# Nanobody design against a Flavobacterium DUF695 domain-containing protein

The target, a DUF695 domain-containing protein from Flavobacterium: MMKYYLTFFTIISFTFSTFCQTKEFIKIKLVDFSSVELPPKCGREPFGVALKFELLENLDSTNKGENILIIITCPIEIGVENYKDNSHFKFSRYTDKEEIKMLEKDWNVWSVYENENLPTYWADQIEKIE

The starting nanobody, numbered sequentially along its chain: EVQLVESGGGLVQPGGSLRLSCAASGVTSSGYSMGWFRQAPGKGREFVATHNNWDGDGRTNYADSVKGRFTISRDNAGNSVYLQMNSLRAEDTAVYYCLFQSFEDDDSGRLLQYWGQGTQVTVSS

Predicted starting complex, target first:
């Protein structure tokens, strides 16, 4: 709230960088990870992996307790091989449609899950909590 | 609904070759990825190779264990991919699964995934 008032009344202030850096994090729990095969390290090919999470809070039209897919780019580089089922995370997501279309086009995303028509998000940041 | 038909598996001696085929039907997406995973008894599915056709550029990638021995390709006319497997080794013995992936064209961006039934490859002397 205070950020918006400062933005309206102090145009020259540093509110732009603060406003532009603000990210919405959503709490999630990793599920069904034990069967996941990870792609190689990113090198010449931009690899990603789709992982299944249970929502720990509502997100868009999907309720807490329901499952989503989260695509994590370059998973080896951030240590996804060390993830454990039932661990809690928070993530921020890409929301700009043009950026998402570029990600879909450029990234080699794989997953082992079958015929799951789950809401799918691209992780901007993802951090373990607890 | 996408349906996948795999063929080309069999029994071969070490050093031999096999060519796997996977035909996709019911494809409605303009961009998609197809690839191969394999599963040996008692193990999880292991990535083998991908052919990405998101804009028709045909980018390919391989697991390190098969690089230089396996080649993924697609036909020019359709939604089929092939895996040419040369210099086969006992460790290549597995059920090989075709995977089809696309993102829904609507605003949802949902990842759609379809797996084939699998084809057995056995490398034994």
């Amino acid at each position: 709230m205070m950020k918006y008032y400062l933005t309206f009344f102090t145009i020259i202030s540093f509110t732009f960088s603060t406003f532009c850096q603000t990210k919405e994090f959503i709490k999630i729990k990793l599920v069904d990870f034990s069967s996941v095969e990870l792609p190689p390290k990113c090198g010449r090919e931009p690899f990603g992996v789709a992982l299944k999470f249970e929502l720990l809070e509502n997100l868009d039209s999907t309720n807490k307790g329901e499952n989503i897919l989260i695509i994590i780019t370059c998973p080896i580089e951030i240590g996804v091989e060390n993830y454990k089922d039932n661990s809690h995370f928070k993530f921020s997501r890409y929301t700009d449609k043009e950026e998402i279309k570029m990600l879909e086009k450029d990234w080699n995303v794989w997953s082992v899950y079958e015929n799951e028509n789950l809401p799918t998000y691209w992780a901007d940041q993802i951090e373990k909590i607890e | 609904e996408v349906q996948l038909v795999e063929s080309g598996g069999g029994l071969v001696q070490p050093g031999g070759s096999l060519r796997l085929s996977c035909a996709a039907s019911g494809v409605t997406s303009s961009g998609y990825s197809m690839g191969w995973f394999r599963q040996a008894p008692g193990k999880g599915r292991e990535f083998v190779a991908t052919h990405n056709n998101w804009d028709g550029d045909g980018r390919t990638n391989y697991a390190d264990s098969v690089k230089g021995r396996f080649t993924i390709s697609r036909d020019n006319a359709g939604n089929s991919v092939y895996l040419q497997m040369n210099s086969l080794r006992a460790e290549d013995t597995a059920v090989y699964y075709c995977l089809f992936q696309s993102f829904e064209d609507d605003d949802s961006g949902r990842l759609l995934q379809y797996w084939g039934q699998g084809t057995q490859v056995t490398v034994s002397s």

All structures and outcomes here are a model's predictions, plausible but untested by experiment.

## D55->N and Q101->F

The binder's D55, in CDR2, forms a salt bridge with target K105, while Q101, in CDR3, hydrogen-bonds to the backbone of target V109. What do D55->N and Q101->F do together?

The variant is predicted to bind worse, so the starting design remains the current lead. No reliable pose emerges. Losing either polar interaction could be responsible.

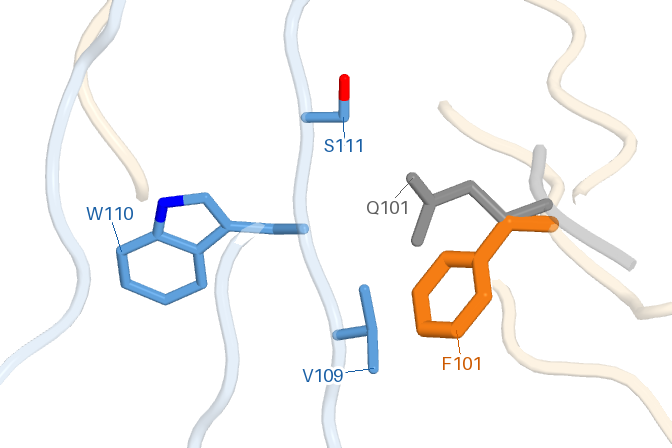
Q101->F beside target V109, W110 and S111, with the old side chain gray, the new one orange and the target blue. Throughout, dashed lines are the polar contacts of just the one model drawn; the text goes by what most predictions agree on, which may be fewer bonds.

## L99->G

L99, in the binder's CDR3, only grazes target S111. What happens when L99->G removes its side chain?

This design is superior by the score and becomes the current lead. G99 barely reaches target W110, but binder Q113 and W115 now pack against it, although Q113 loses a hydrogen bond to S111. Removing leucine may let these neighbors settle around the tryptophan.

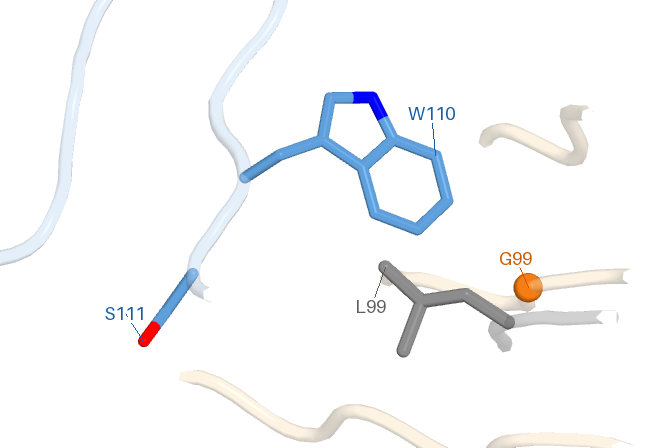
L99->G near target W110 and S111.

## S33->K and Y114->T

Binder S33, in CDR1, brushes target N108 and W110, and Y114, in CDR3, brushes target N115. How do S33->K and Y114->T fare?

Predicted binding is far better, and both changes carry forward. K33 hydrogen-bonds to the backbone of target E104, K105 and W107 and packs on N108, while T114 makes little contact. Binder R59 gains a salt bridge to target D106 as D55 loses its own. Lysine's amine plausibly suits the carbonyls at this helix end, though neither change is tested alone.

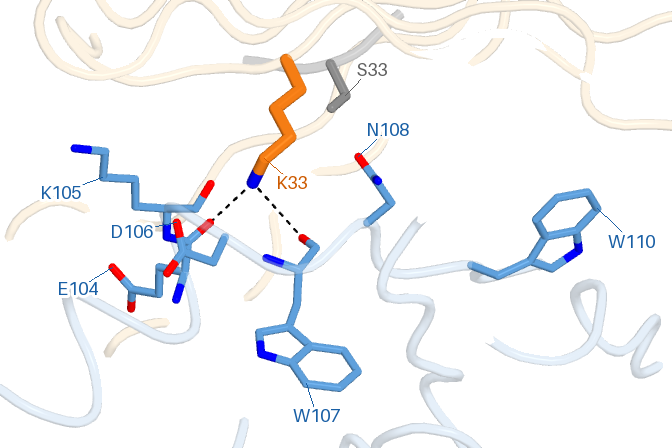
S33->K with target E104 to N108 and W110.

## T50->I and G109->Y

The binder's T50, in CDR2, lies lightly against target N108, and G109, in CDR3, against target E104 and T120. Where do T50->I and G109->Y take the design?

The pair is far inferior by the score and is dropped. Without a dependable pose, contacts cannot explain the loss.

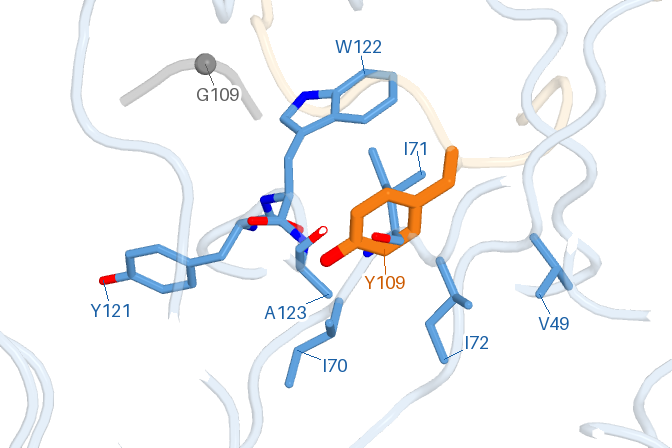
G109->Y laid onto the earlier pose, near target I71, Y121 and W122.

## Q101->M and G109->Y

In the current lead, Q101 packs on target V109, and G109 skims target E104 and T120. What comes of Q101->M with G109->Y?

The variant is predicted to bind worse and is not kept. M101 preserves the V109 packing, and Y109 meets target I100. These contacts alone do not account for the decline.

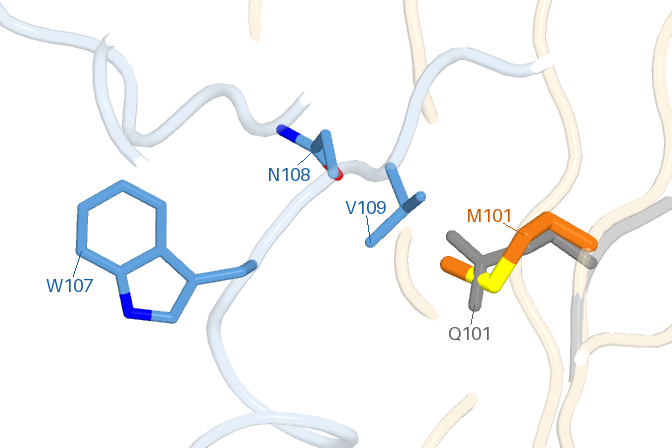
Q101->M beside target W107, N108 and V109.

## G109->Y

What does G109->Y do by itself, at the binder position that skims target E104 and T120?

By the score it is far inferior, leaving the current lead in place. Y109 again packs on target I100, but the loop may need glycine's small size or backbone freedom. The milder loss in the previous step suggests that M101 offsets some of the cost.

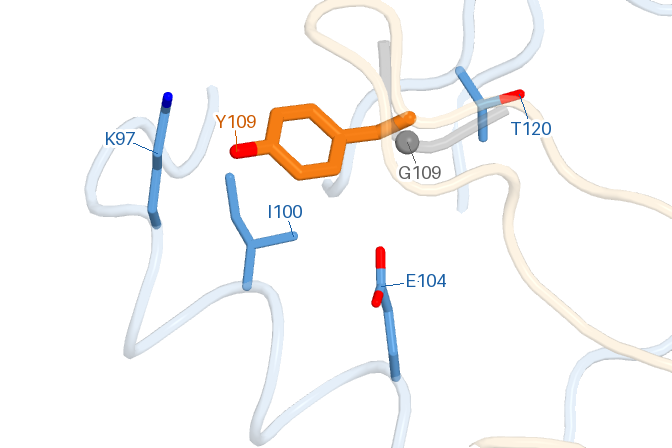
G109->Y among target K97, I100, E104 and T120.

## D57->Y

Binder D57, in CDR2, has marginal contact with target K105. What is the effect of D57->Y?

The model predicts much worse binding, so D57 stays. Y57 finds no consistent partner, and binder R110 loses its packing on target P119. Aspartate may support the loop's shape or favor the nearby positive charge.

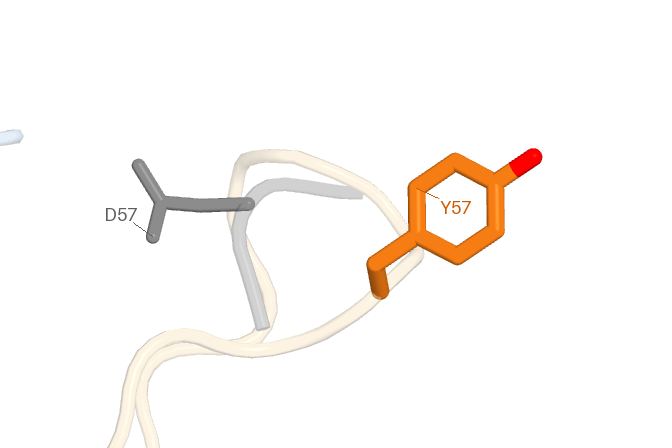
D57->Y with the old binder laid onto the new pose and no target residue close enough to draw.

## D105->S and G109->Y

In CDR3, D105 has no lasting target contact, while G109 grazes target E104 and T120. How does D105->S with G109->Y compare with the current lead?

It is far inferior by the score and is discarded. S105 also lacks a partner. Y109 packs on target I100 and E104 and makes a backbone hydrogen bond with T120, but binder D107 loses its salt bridge to target K97. The tyrosine alone could explain a large loss.

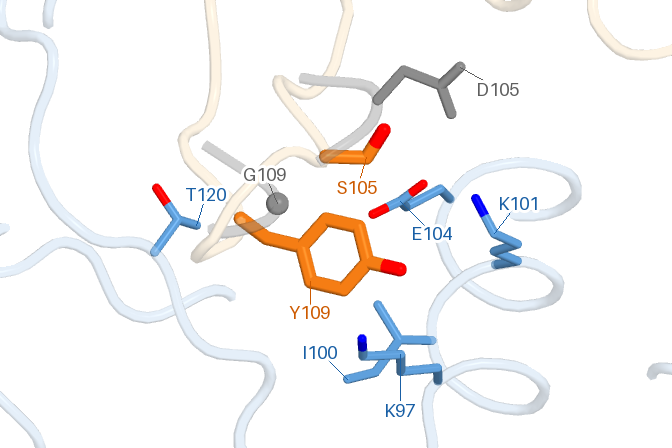
G109->Y and D105->S near target K97, I100, K101, E104 and T120.

## K33->G and F103->R

Binder K33 bonds to the target backbone at E104, K105 and W107, and F103, in CDR3, packs on target I71, E104 and W122. What follows from K33->G and F103->R?

Much worse binding is predicted, with no trustworthy pose, and neither change is kept. Glycine cannot supply lysine's side-chain bonds, and arginine puts charge into a largely nonpolar site. Either could be costly.

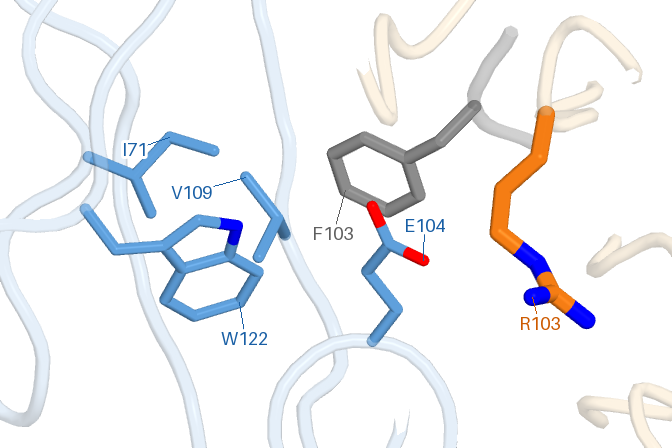
F103->R beside target I71, E104, V109 and W122.

## F103->A and G109->Y

Binder F103 rests on target I71, E104 and W122, and G109 lies near E104 and T120. What about F103->A with G109->Y?

The variant is rejected as far inferior by the score. Its pose is uncertain, unlike that of G109->Y alone, which hints that the phenylalanine ring helps seat CDR3.

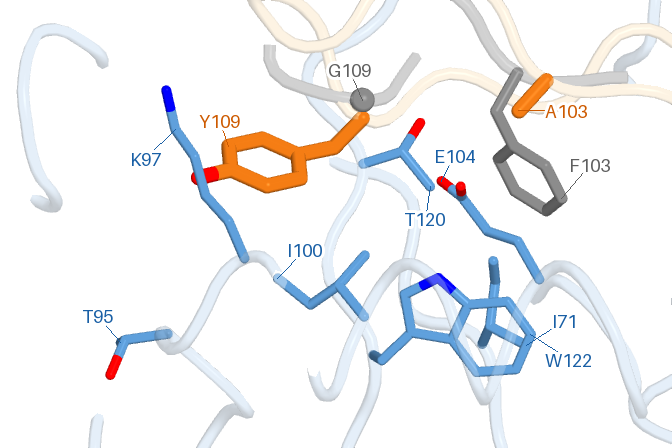
G109->Y and F103->A near target I71, I100, E104, T120 and W122.

## T50->K and D107->G

Binder T50 brushes target N108, and D107, in CDR3, pairs with target K97. How does the design respond to T50->K and D107->G?

It is predicted to bind worse, so the current lead stands. K50 only grazes target N108 and V109, and G107 has no stable contact. The lost salt bridge may outweigh a new hydrogen bond from binder N61 to target E45.

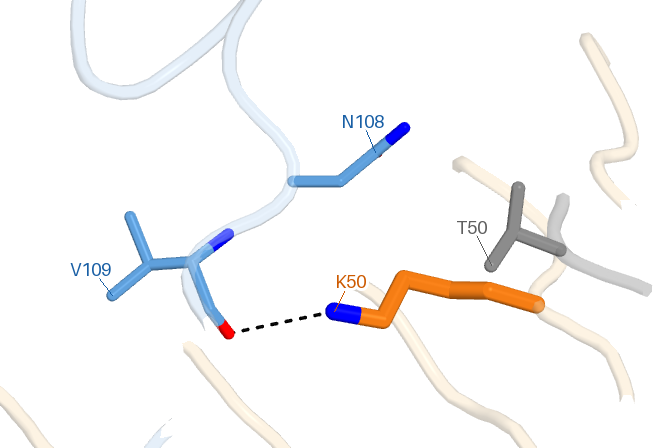
T50->K near target N108 and V109.

## Q113->K

Q113, in the binder's CDR3, packs on target S111 and E114. What does Q113->K bring?

The result is far inferior by the score, and glutamine stays. The binder adopts a different pose, with K113 only brushing target L69, S111, N117 and T120. A neutral amide probably fits here better than a longer, charged side chain.

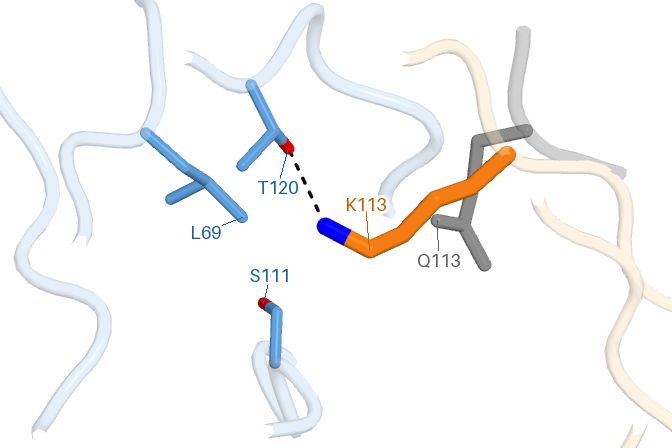
Q113->K near target L69, S111 and T120, with the old binder laid onto the new pose.

## D57->Y and F103->Y

Binder D57 sits at the edge of target K105, and F103 lies against target I71, E104 and W122. How do D57->Y and F103->Y perform?

Predicted binding is far worse, no pose is convincing, and both are dropped. The hydroxyl of Y103 may suit its site poorly, but D57->Y already causes a large loss alone.

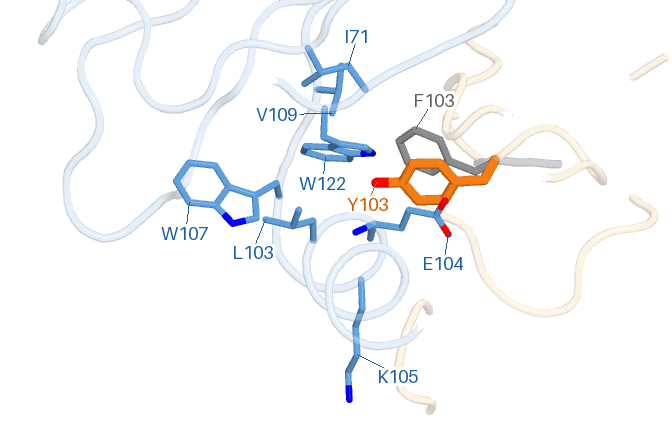
F103->Y laid onto the earlier pose, near target I71, E104, V109 and W122.

## T50->I and Q101->M

Binder T50 just reaches target N108, and Q101 packs on target V109. What happens with T50->I and Q101->M?

The pair is superior by the score and gives the new current lead. I50 packs on N108, while M101 lightly touches V109 and W110. Binder N61 gains a hydrogen bond to N108, and R45 packs on target E37, though L111 leaves target L69. Nonpolar side chains may fit this strand better, but their shares cannot be separated.

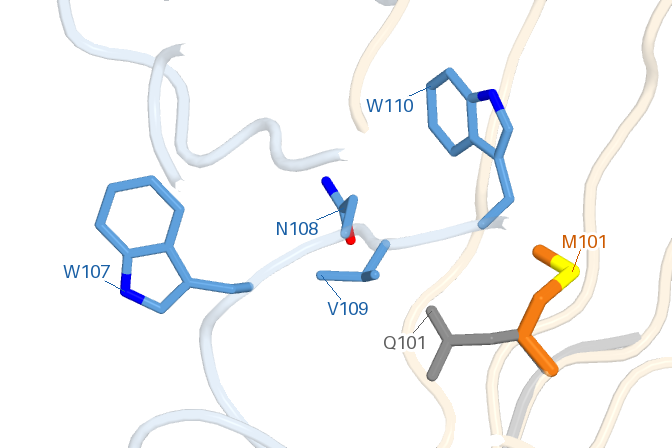
Q101->M beside target W107, N108, V109 and W110.

## I50->N and F103->N

Binder I50 now packs on target N108, and F103 on target I71, E104 and W122. What results from I50->N and F103->N?

This variant is predicted to bind far worse and is set aside. The pose shifts: N50 hydrogen-bonds to N108 and packs on target W110, while N103 barely reaches target K97. The new polar contacts apparently cannot replace the aromatic packing.

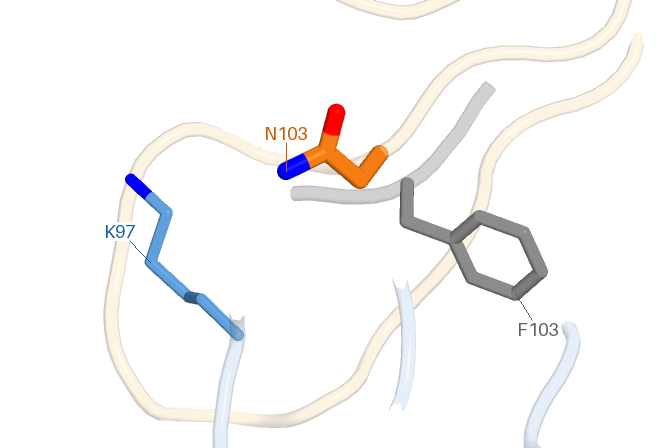
F103->N near target K97, with the old binder laid onto the new pose.

## G109->N

In the current lead, G109 only skims target T120. How does G109->N fare?

It is far inferior by the score, so glycine remains. N109 packs on target I100, and binder D55 regains its salt bridge to target K105, while R45 loses packing on target E37. A loss with this smaller polar residue suggests that the problem extends beyond tyrosine's bulk.

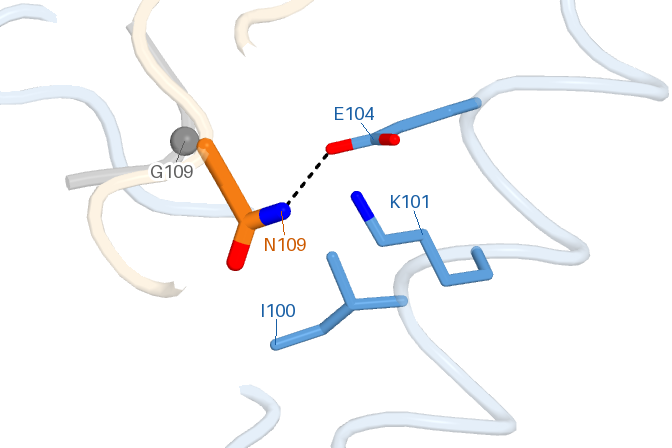
G109->N near target I100, K101 and E104.

## I50->T and G109->F

With binder I50 against target N108 and G109 near target T120, what do I50->T and G109->F do?

Far worse binding is predicted, and the current lead holds. T50 packs on target W110, and F109 on target K97, I100 and K101, but binder F47 loses W110 and N61 loses its bond to N108. Reversing I50 may contribute, though the result fits the other replacements of G109.

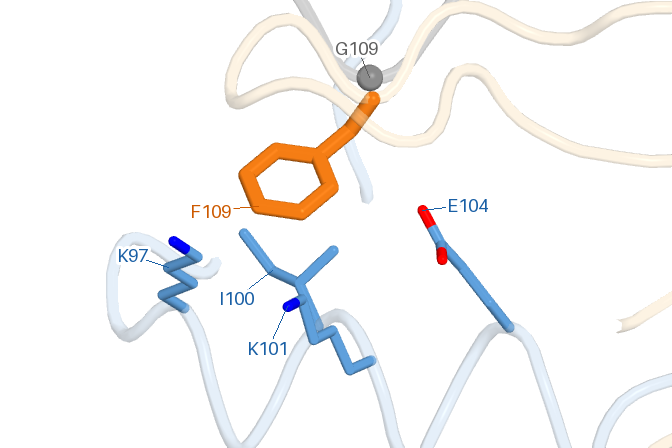
G109->F against target K97, I100, K101 and E104.

## S108->D and L111->S

In CDR3, S108 grazes target T120, while L111 packs on target W110 and S111 and bonds to T120 through its backbone. What is the outcome of S108->D and L111->S?

The pair is far inferior by the score, lacks a credible pose and is not kept. Lost leucine packing is a plausible cause, but the added charge could also matter.

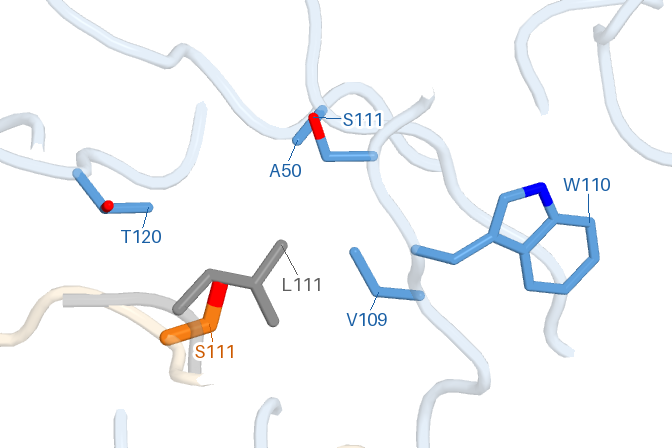
L111->S laid onto the earlier pose, near target A50, V109, W110, S111 and T120.

## What this target wants from a binder

The best design carries S33->K, T50->I, L99->G, Q101->M and Y114->T. It has a confidently modelled interface and is predicted to bind far better than the start.

Its sequence: EVQLVESGGGLVQPGGSLRLSCAASGVTSSGYKMGWFRQAPGKGREFVAIHNNWDGDGRTNYADSVKGRFTISRDNAGNSVYLQMNSLRAEDTAVYYCGFMSFEDDDSGRLLQTWGQGTQVTVSS

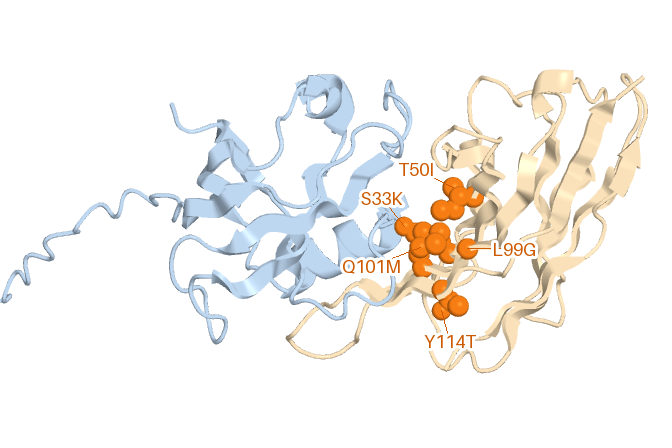
The final complex, with the target pale blue, the binder pale orange and the changed side chains as orange spheres.

The predictions favor nonpolar cover for the target's strands: binder F37, F47 and L111 on W110, F103 on I71 and W122, and I50 with M101 beside N108 and V109. They also favor lysine at binder position 33, reaching the target backbone at E104, K105 and W107, and neutral Q113 against target S111.

Complementary charges complete the modelled interface. Binder R45 pairs with target E37 and E114, R59 with D106, K67 with E45, D105 with K101, and D107 with K97.

Glycine is favored at binder positions 99 and 109, even though larger residues at 109 add contacts. The predictions argue against tyrosine at 57 and lysine at 113 and, less directly because those changes come in pairs, against replacing F103, D107 or L111.